Nanobody design against a DUF4258 domain-containing protein

A surface that mixes carboxylates with exposed nonpolar groups poses a double problem: a binder must cover the greasy patches without leaving charges stripped of water and unpaired. The site studied here, a largely helical face of a DUF4258 domain-containing protein from Phycisphaerae, was of this kind. All structures and changes in binding described below were computed predictions rather than measurements.

Target sequence: MNTNATRAHSTIRRCIEAERFRLSEHFAKRMDDRGLFWADVLAAIDAPTRFEPDGFDAASRARWIVEGPCADGAPIGIVCAIGRDDAGELTVFVTLYWER

Starting nanobody: QVQLQESGGGLEQAGDSLRLSCAASGLNLRNNIIGWFRQAPGKEREFVAYIWVIISKTYYTNSVKGRFTISRDNAKNTVYLQMNSLKPEDTAVYYCARLGYRYGYGSADGYDYWGQGTQVTVSS

In the starting model, binder N31 in CDR1 hydrogen-bonded to a target strand. In CDR2, W52, I54, I55 and K57 lay along target residues L23 to D32. In CDR3, R98 paired with target E19, while L99, Y101 and Y105 covered the patch at target F37 and A39. Each trial was compared with the parent, the best design up to that point.

Trial 1. G26M with I55T ranked lower and was not kept. Binder G26 had only grazed target E19, whereas I55 had rested against target A28, K29 and D32. Threonine may have covered that helix less well, but the variant could not be placed reliably, and either edit could have been responsible.

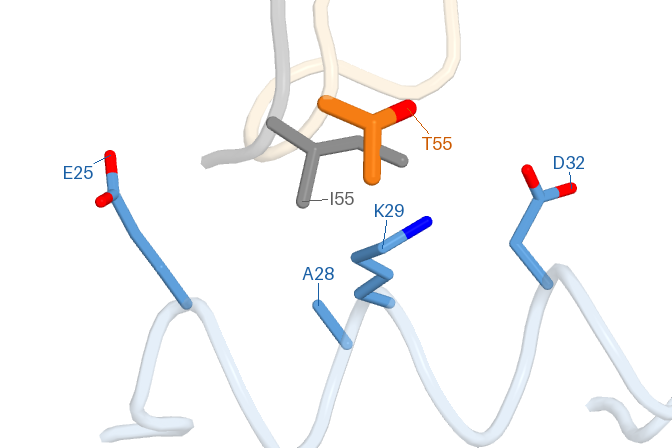
I55T near target E25, A28, K29 and D32, with the old side chain gray, the new one orange and target residues blue. The close-ups each come from a single predicted structure, whose polar contacts are dashed; the text goes by what most predictions agree on, which may be fewer bonds.

Trial 2. R102F ranked lower, so the parent stayed. Binder R102, in CDR3, had made only faint contact with target F37 and A39. A ring might seem suited to those nonpolar neighbours, but no dependable binding geometry emerged, and the contacts did not explain the loss.

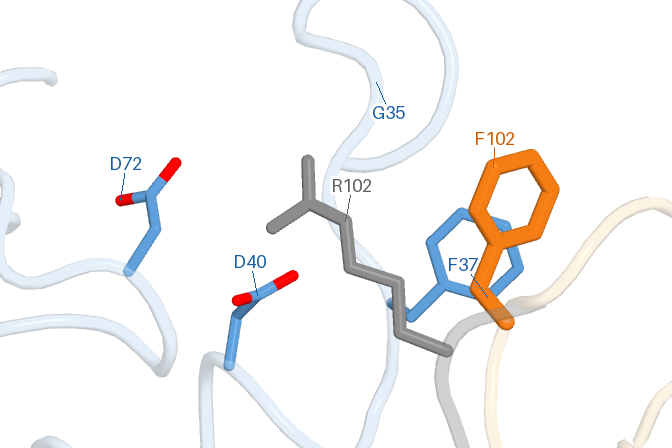
R102F overlaid on the parent's pose, with target G35, F37, D40 and D72.

Trial 3. The pair N31I and K57R ranked lower and was dropped. Binder N31 had hydrogen-bonded to the backbone of target F21 and L23, and binder K57 had formed a salt bridge with target D32. An isoleucine side chain cannot hydrogen-bond, while arginine keeps the charge, so N31I was the likelier cause. However, the edits were not separated and the new pose was uncertain.

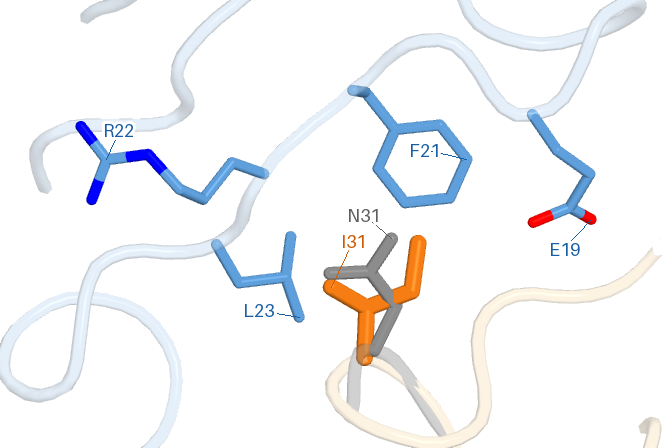
N31I overlaid on the parent's pose, with target E19, F21, R22 and L23.

Trial 4. I54Y ranked lower than the parent and was discarded. Binder I54 had fitted against target L23, S24 and E25, where the strand led into the helix. The longer tyrosine may have crowded this corner, although the variant's placement was too uncertain to show it.

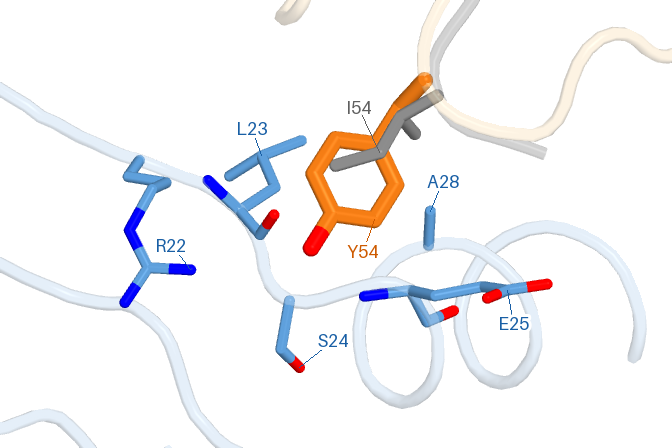
I54Y overlaid on the parent's pose, with target R22, L23, S24, E25 and A28.

Trial 5. W52F ranked higher and gave the new parent. The binder's tryptophan had contacted target A28, M31 and D32; phenylalanine kept A28 and D32. Elsewhere, binder R102 gained a salt bridge to target D72. The smaller ring perhaps let the nanobody settle more comfortably against the helix.

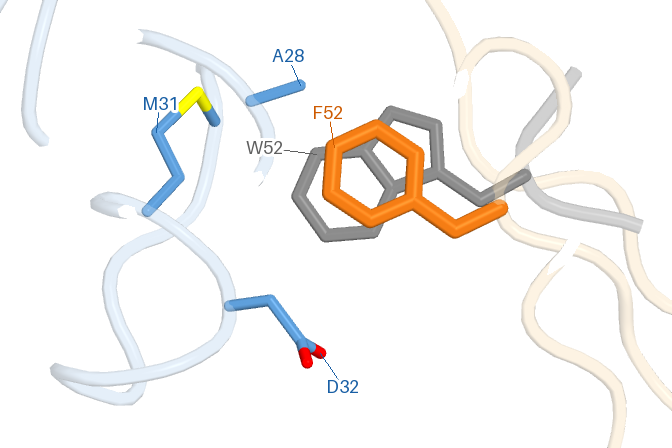
W52F beside target A28, M31 and D32.

Trial 6. G104S ranked far lower and was rejected. Binder G104 had no persistent contact with the target, and the variant had no trustworthy pose, so contacts offered no explanation. An effect on the shape of CDR3 in this particular parent was one possibility.

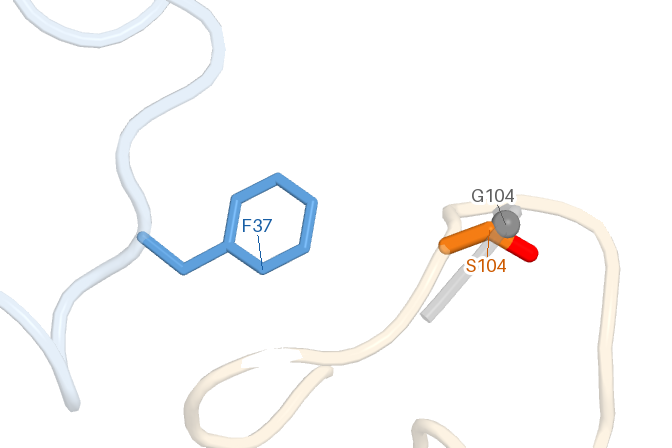
G104S overlaid on the parent's pose, with target F37.

Trial 7. Together, Y103T and Y105F ranked far lower, and neither was retained. Binder Y105 had leaned on target F37, which binder Y103 had only brushed. The edits removed a ring at 103 and a hydroxyl at 105, but their effects could not be told apart here, and the modelled complex was unreliable.

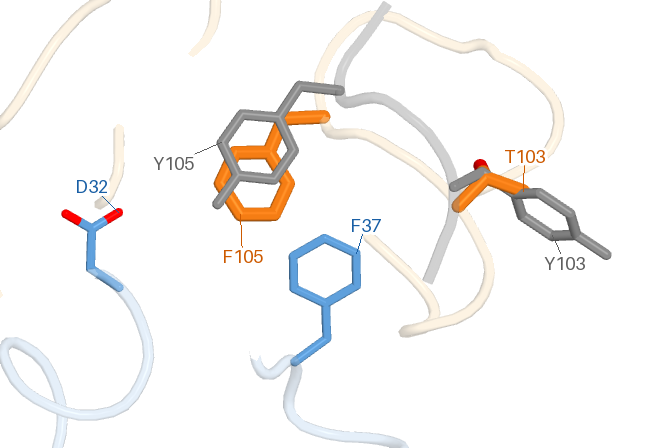
Y103T and Y105F overlaid on the parent's pose, with target D32 and F37.

Trial 8. With L27Y the design ranked far lower, and leucine stayed. Binder L27, in CDR1, had scarcely reached target E19, and the variant found no convincing position on the target. So marginal a contact did not account for so large a drop.

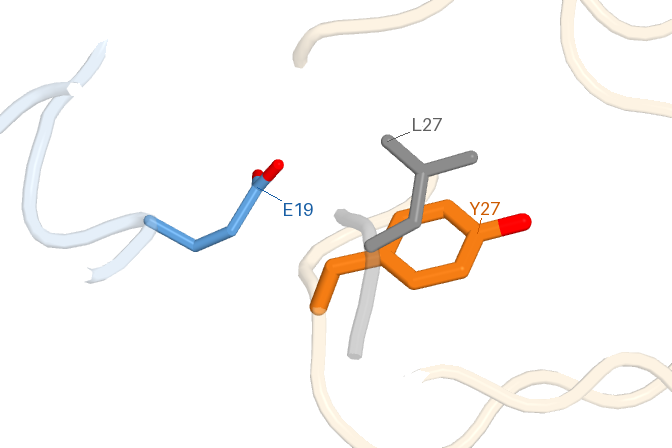
L27Y beside target E19.

Trial 9. R30T ranked higher and was carried forward. Binder R30 had hydrogen-bonded to the backbone of target L23, but had also held its positive charge close to target R22. Threonine made no lasting contact, and binder I54 lost its contact with target L23. Relief of charge repulsion probably outweighed both losses.

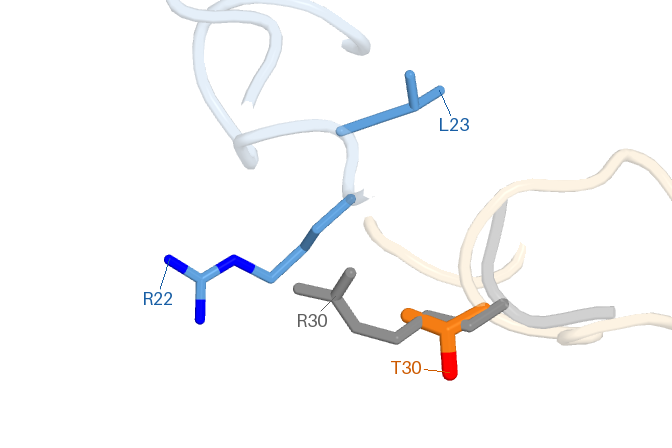
R30T beside target R22 and L23.

Trial 10. F52Y ranked far lower, leaving phenylalanine in place. Tyrosine kept the contacts with target A28 and D32 and even added a hydrogen bond to the A28 backbone, so the contacts alone did not explain the result. Since tryptophan had also trailed phenylalanine, this spot may have favored a compact ring with no polar group to bury.

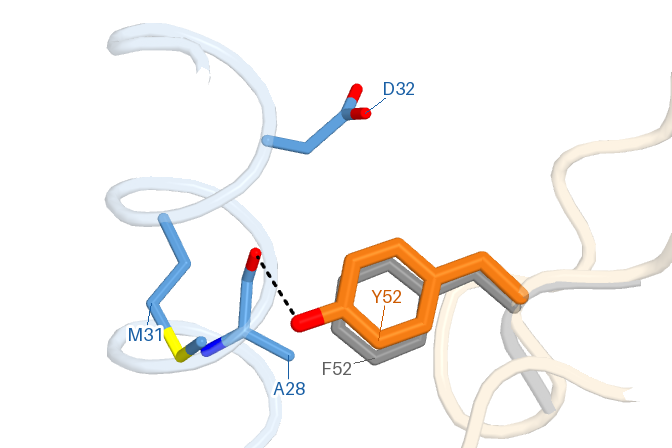
F52Y beside target A28, M31 and D32.

Trial 11. L27Y, now on the parent carrying T30, again ranked far lower and was set aside. Like leucine, tyrosine only skimmed target E19, but CDR3 contacts shifted. Binder R98 gained a salt bridge to target E19 and binder Y101 reached target W38 and L42, while binder L99 and R102 lost their packing against target F37, and R102 against D40 too. The bulky ring may have tilted the binder, uncovering F37.

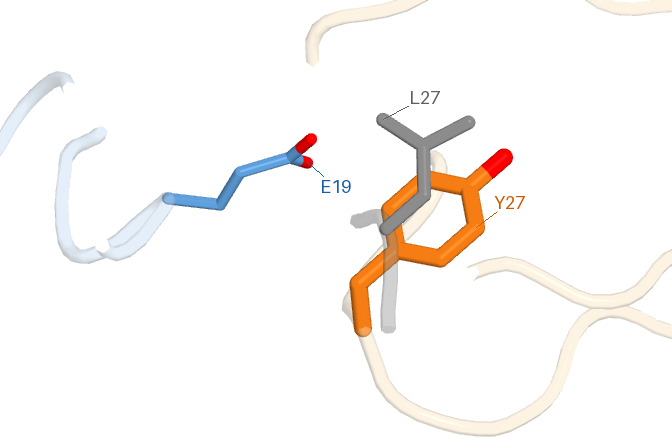
L27Y near target E19.

Trial 12. On its own, Y105F ranked lower and was not adopted. Both rings lay against target F37, so the contacts did not reveal why the hydroxyl helped. The drop was smaller than in trial 7, suggesting a cost from Y103T there, although the parents differed.

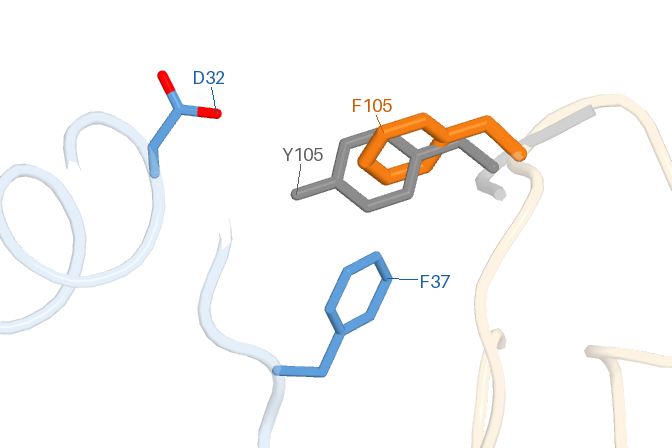
Y105F beside target D32 and F37.

Trial 13. R98L ranked far lower, and arginine remained. Binder R98 had only light contact with target E19 in this parent, though the two had formed a salt bridge in the starting model. The variant could not be positioned with confidence. Leucine may have removed a useful attraction, or support for the base of CDR3.

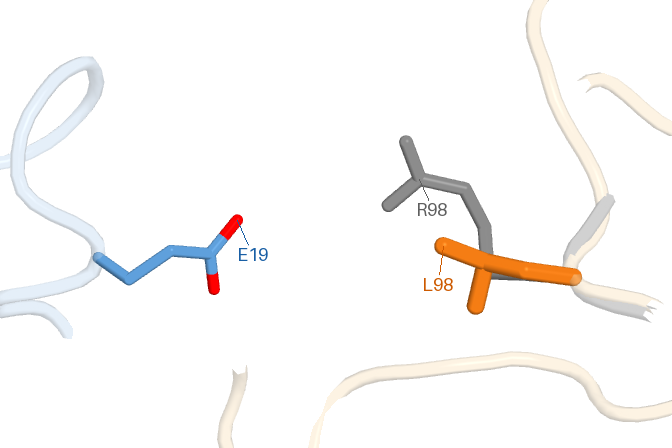
R98L overlaid on the parent's pose, with target E19.

Trial 14. R102G ranked higher and entered the parent. Binder R102 had lain against target F37 and formed salt bridges with D40 and D72; glycine merely grazed F37. In exchange, binder L27, N31 and F52 gained packing against target E19, R22 and L23, respectively. Given that phenylalanine had ranked lower here in trial 2, shedding bulk or freeing the backbone may have helped the other loops to seat.

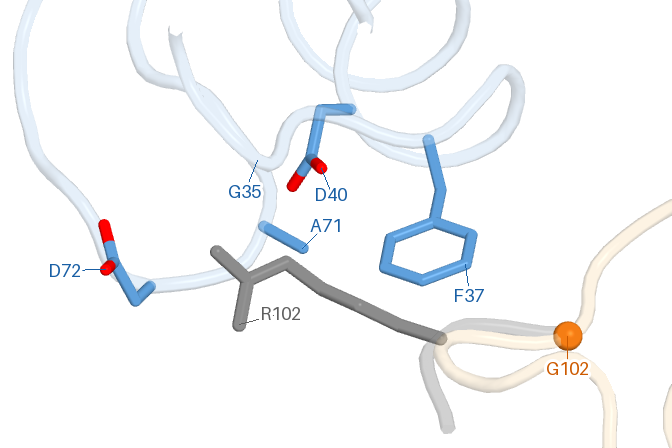
R102G beside target G35, F37, D40, A71 and D72.

Trial 15. The Y103R variant ranked higher and became the parent. Binder Y103 had contacted target A39 and A71. Arginine lay against target F37 and A71 and formed salt bridges with D40 and D72, the carboxylates released in the previous trial. Position 103 was apparently a better place than 102 from which to supply that charge.

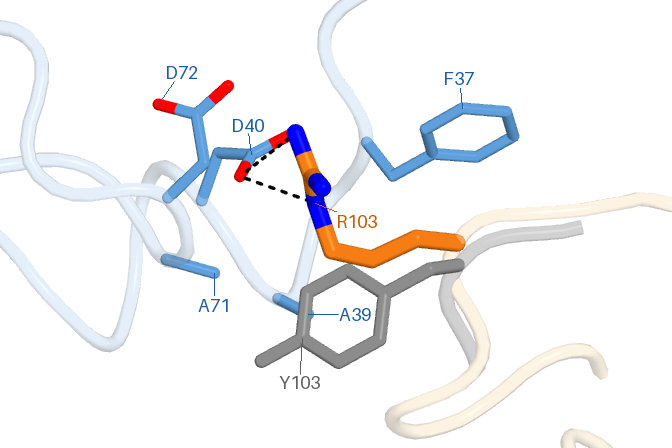
Y103R beside target F37, A39, D40, A71 and D72.

Trial 16. N32Y combined with Y101M ranked higher, and both were kept. Binder N32 had lacked a stable target partner, whereas Y32 met target F21. Binder M101 retained the tyrosine's contact with target L42 and added A39. Elsewhere, binder I33 gained packing against target F37 as R103 lost it, and binder L27 drew away from target E19. Broader nonpolar coverage plausibly helped, but neither edit could be credited alone.

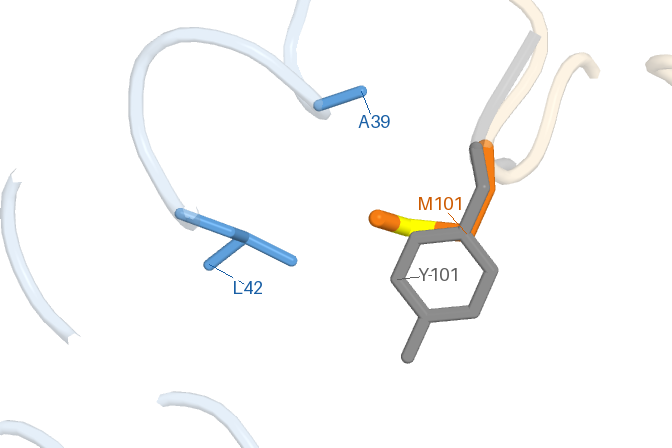
Y101M beside target A39 and L42.

Trial 17. G104N ranked about level with the parent, which was retained. Both residues only brushed target F37, and binder R103 regained contact with that ring. Position 104 therefore did not strictly require glycine; the drop in trial 6 may have been particular to serine or to the earlier loop sequence.

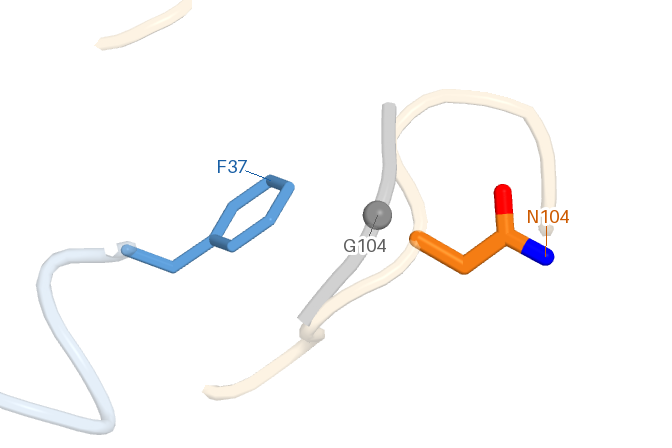
G104N beside target F37.

Trial 18. I55V ranked lower and was left out. Binder I55 had spanned target E25, A28, K29 and D32, while valine reached only A28 and K29, and binder F52 lost contact with target L23. Isoleucine's extra carbon seemed to provide useful reach along the helix, a reading also consistent with the shorter threonine in trial 1.

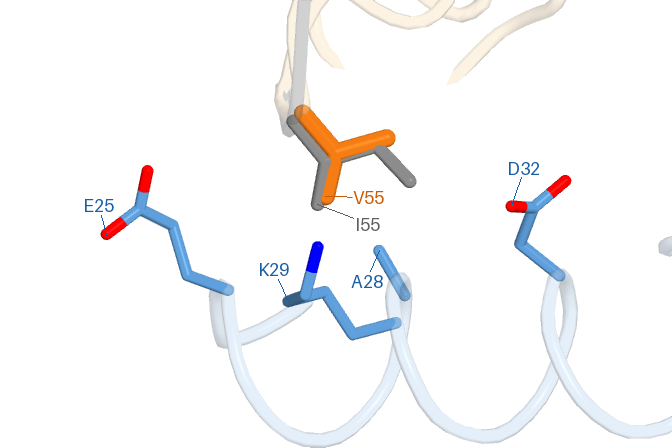
I55V beside target E25, A28, K29 and D32.

The best design came from trial 16 and carried R30T, N32Y, W52F, Y101M, R102G and Y103R. It ranked far higher than the starting nanobody, and its interface was predicted with confidence.

Final sequence: QVQLQESGGGLEQAGDSLRLSCAASGLNLTNYIIGWFRQAPGKEREFVAYIFVIISKTYYTNSVKGRFTISRDNAKNTVYLQMNSLKPEDTAVYYCARLGMGRGYGSADGYDYWGQGTQVTVSS

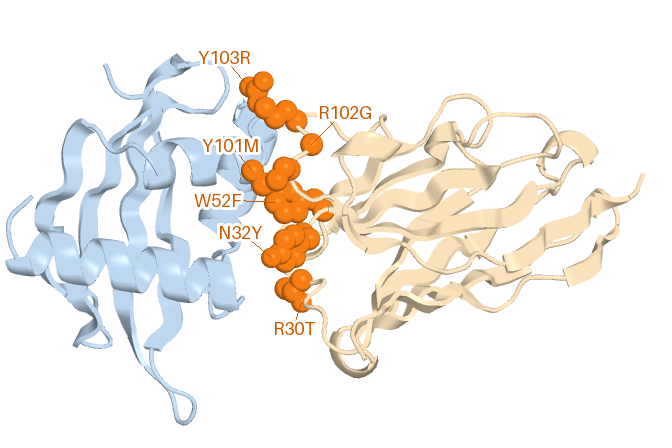
The whole final complex, with the target pale blue, the binder pale orange and side chains that differ from the start as orange spheres.

Overall, the predictions favored closely fitting nonpolar side chains, with positive charges facing the target's carboxylates. At the target strand, the preferred binder had the amide of N31 at the backbone of F21 and L23. Along the target helix, it had a plain phenyl ring at 52 and isoleucines at 54 and 55. Binder I33, L99 and Y105 covered target F37, while Y32 and M101, supported only as a pair, covered target F21 and the A39 and L42 patch. Binder K57 paired with target D32, R98 with E19, and R103 with D40 and D72, helped by having glycine next door at 102.

The predictions disfavored arginine at binder position 30 beside target R22, tyrosine at 27 or 54, tryptophan or tyrosine at 52, a shorter side chain at 55, leucine at 98, bulk at 102 and loss of the hydroxyl at 105. Against this target, a hydrogen bond or salt bridge appeared to be favored only when the side chain supplying it also suited its surroundings.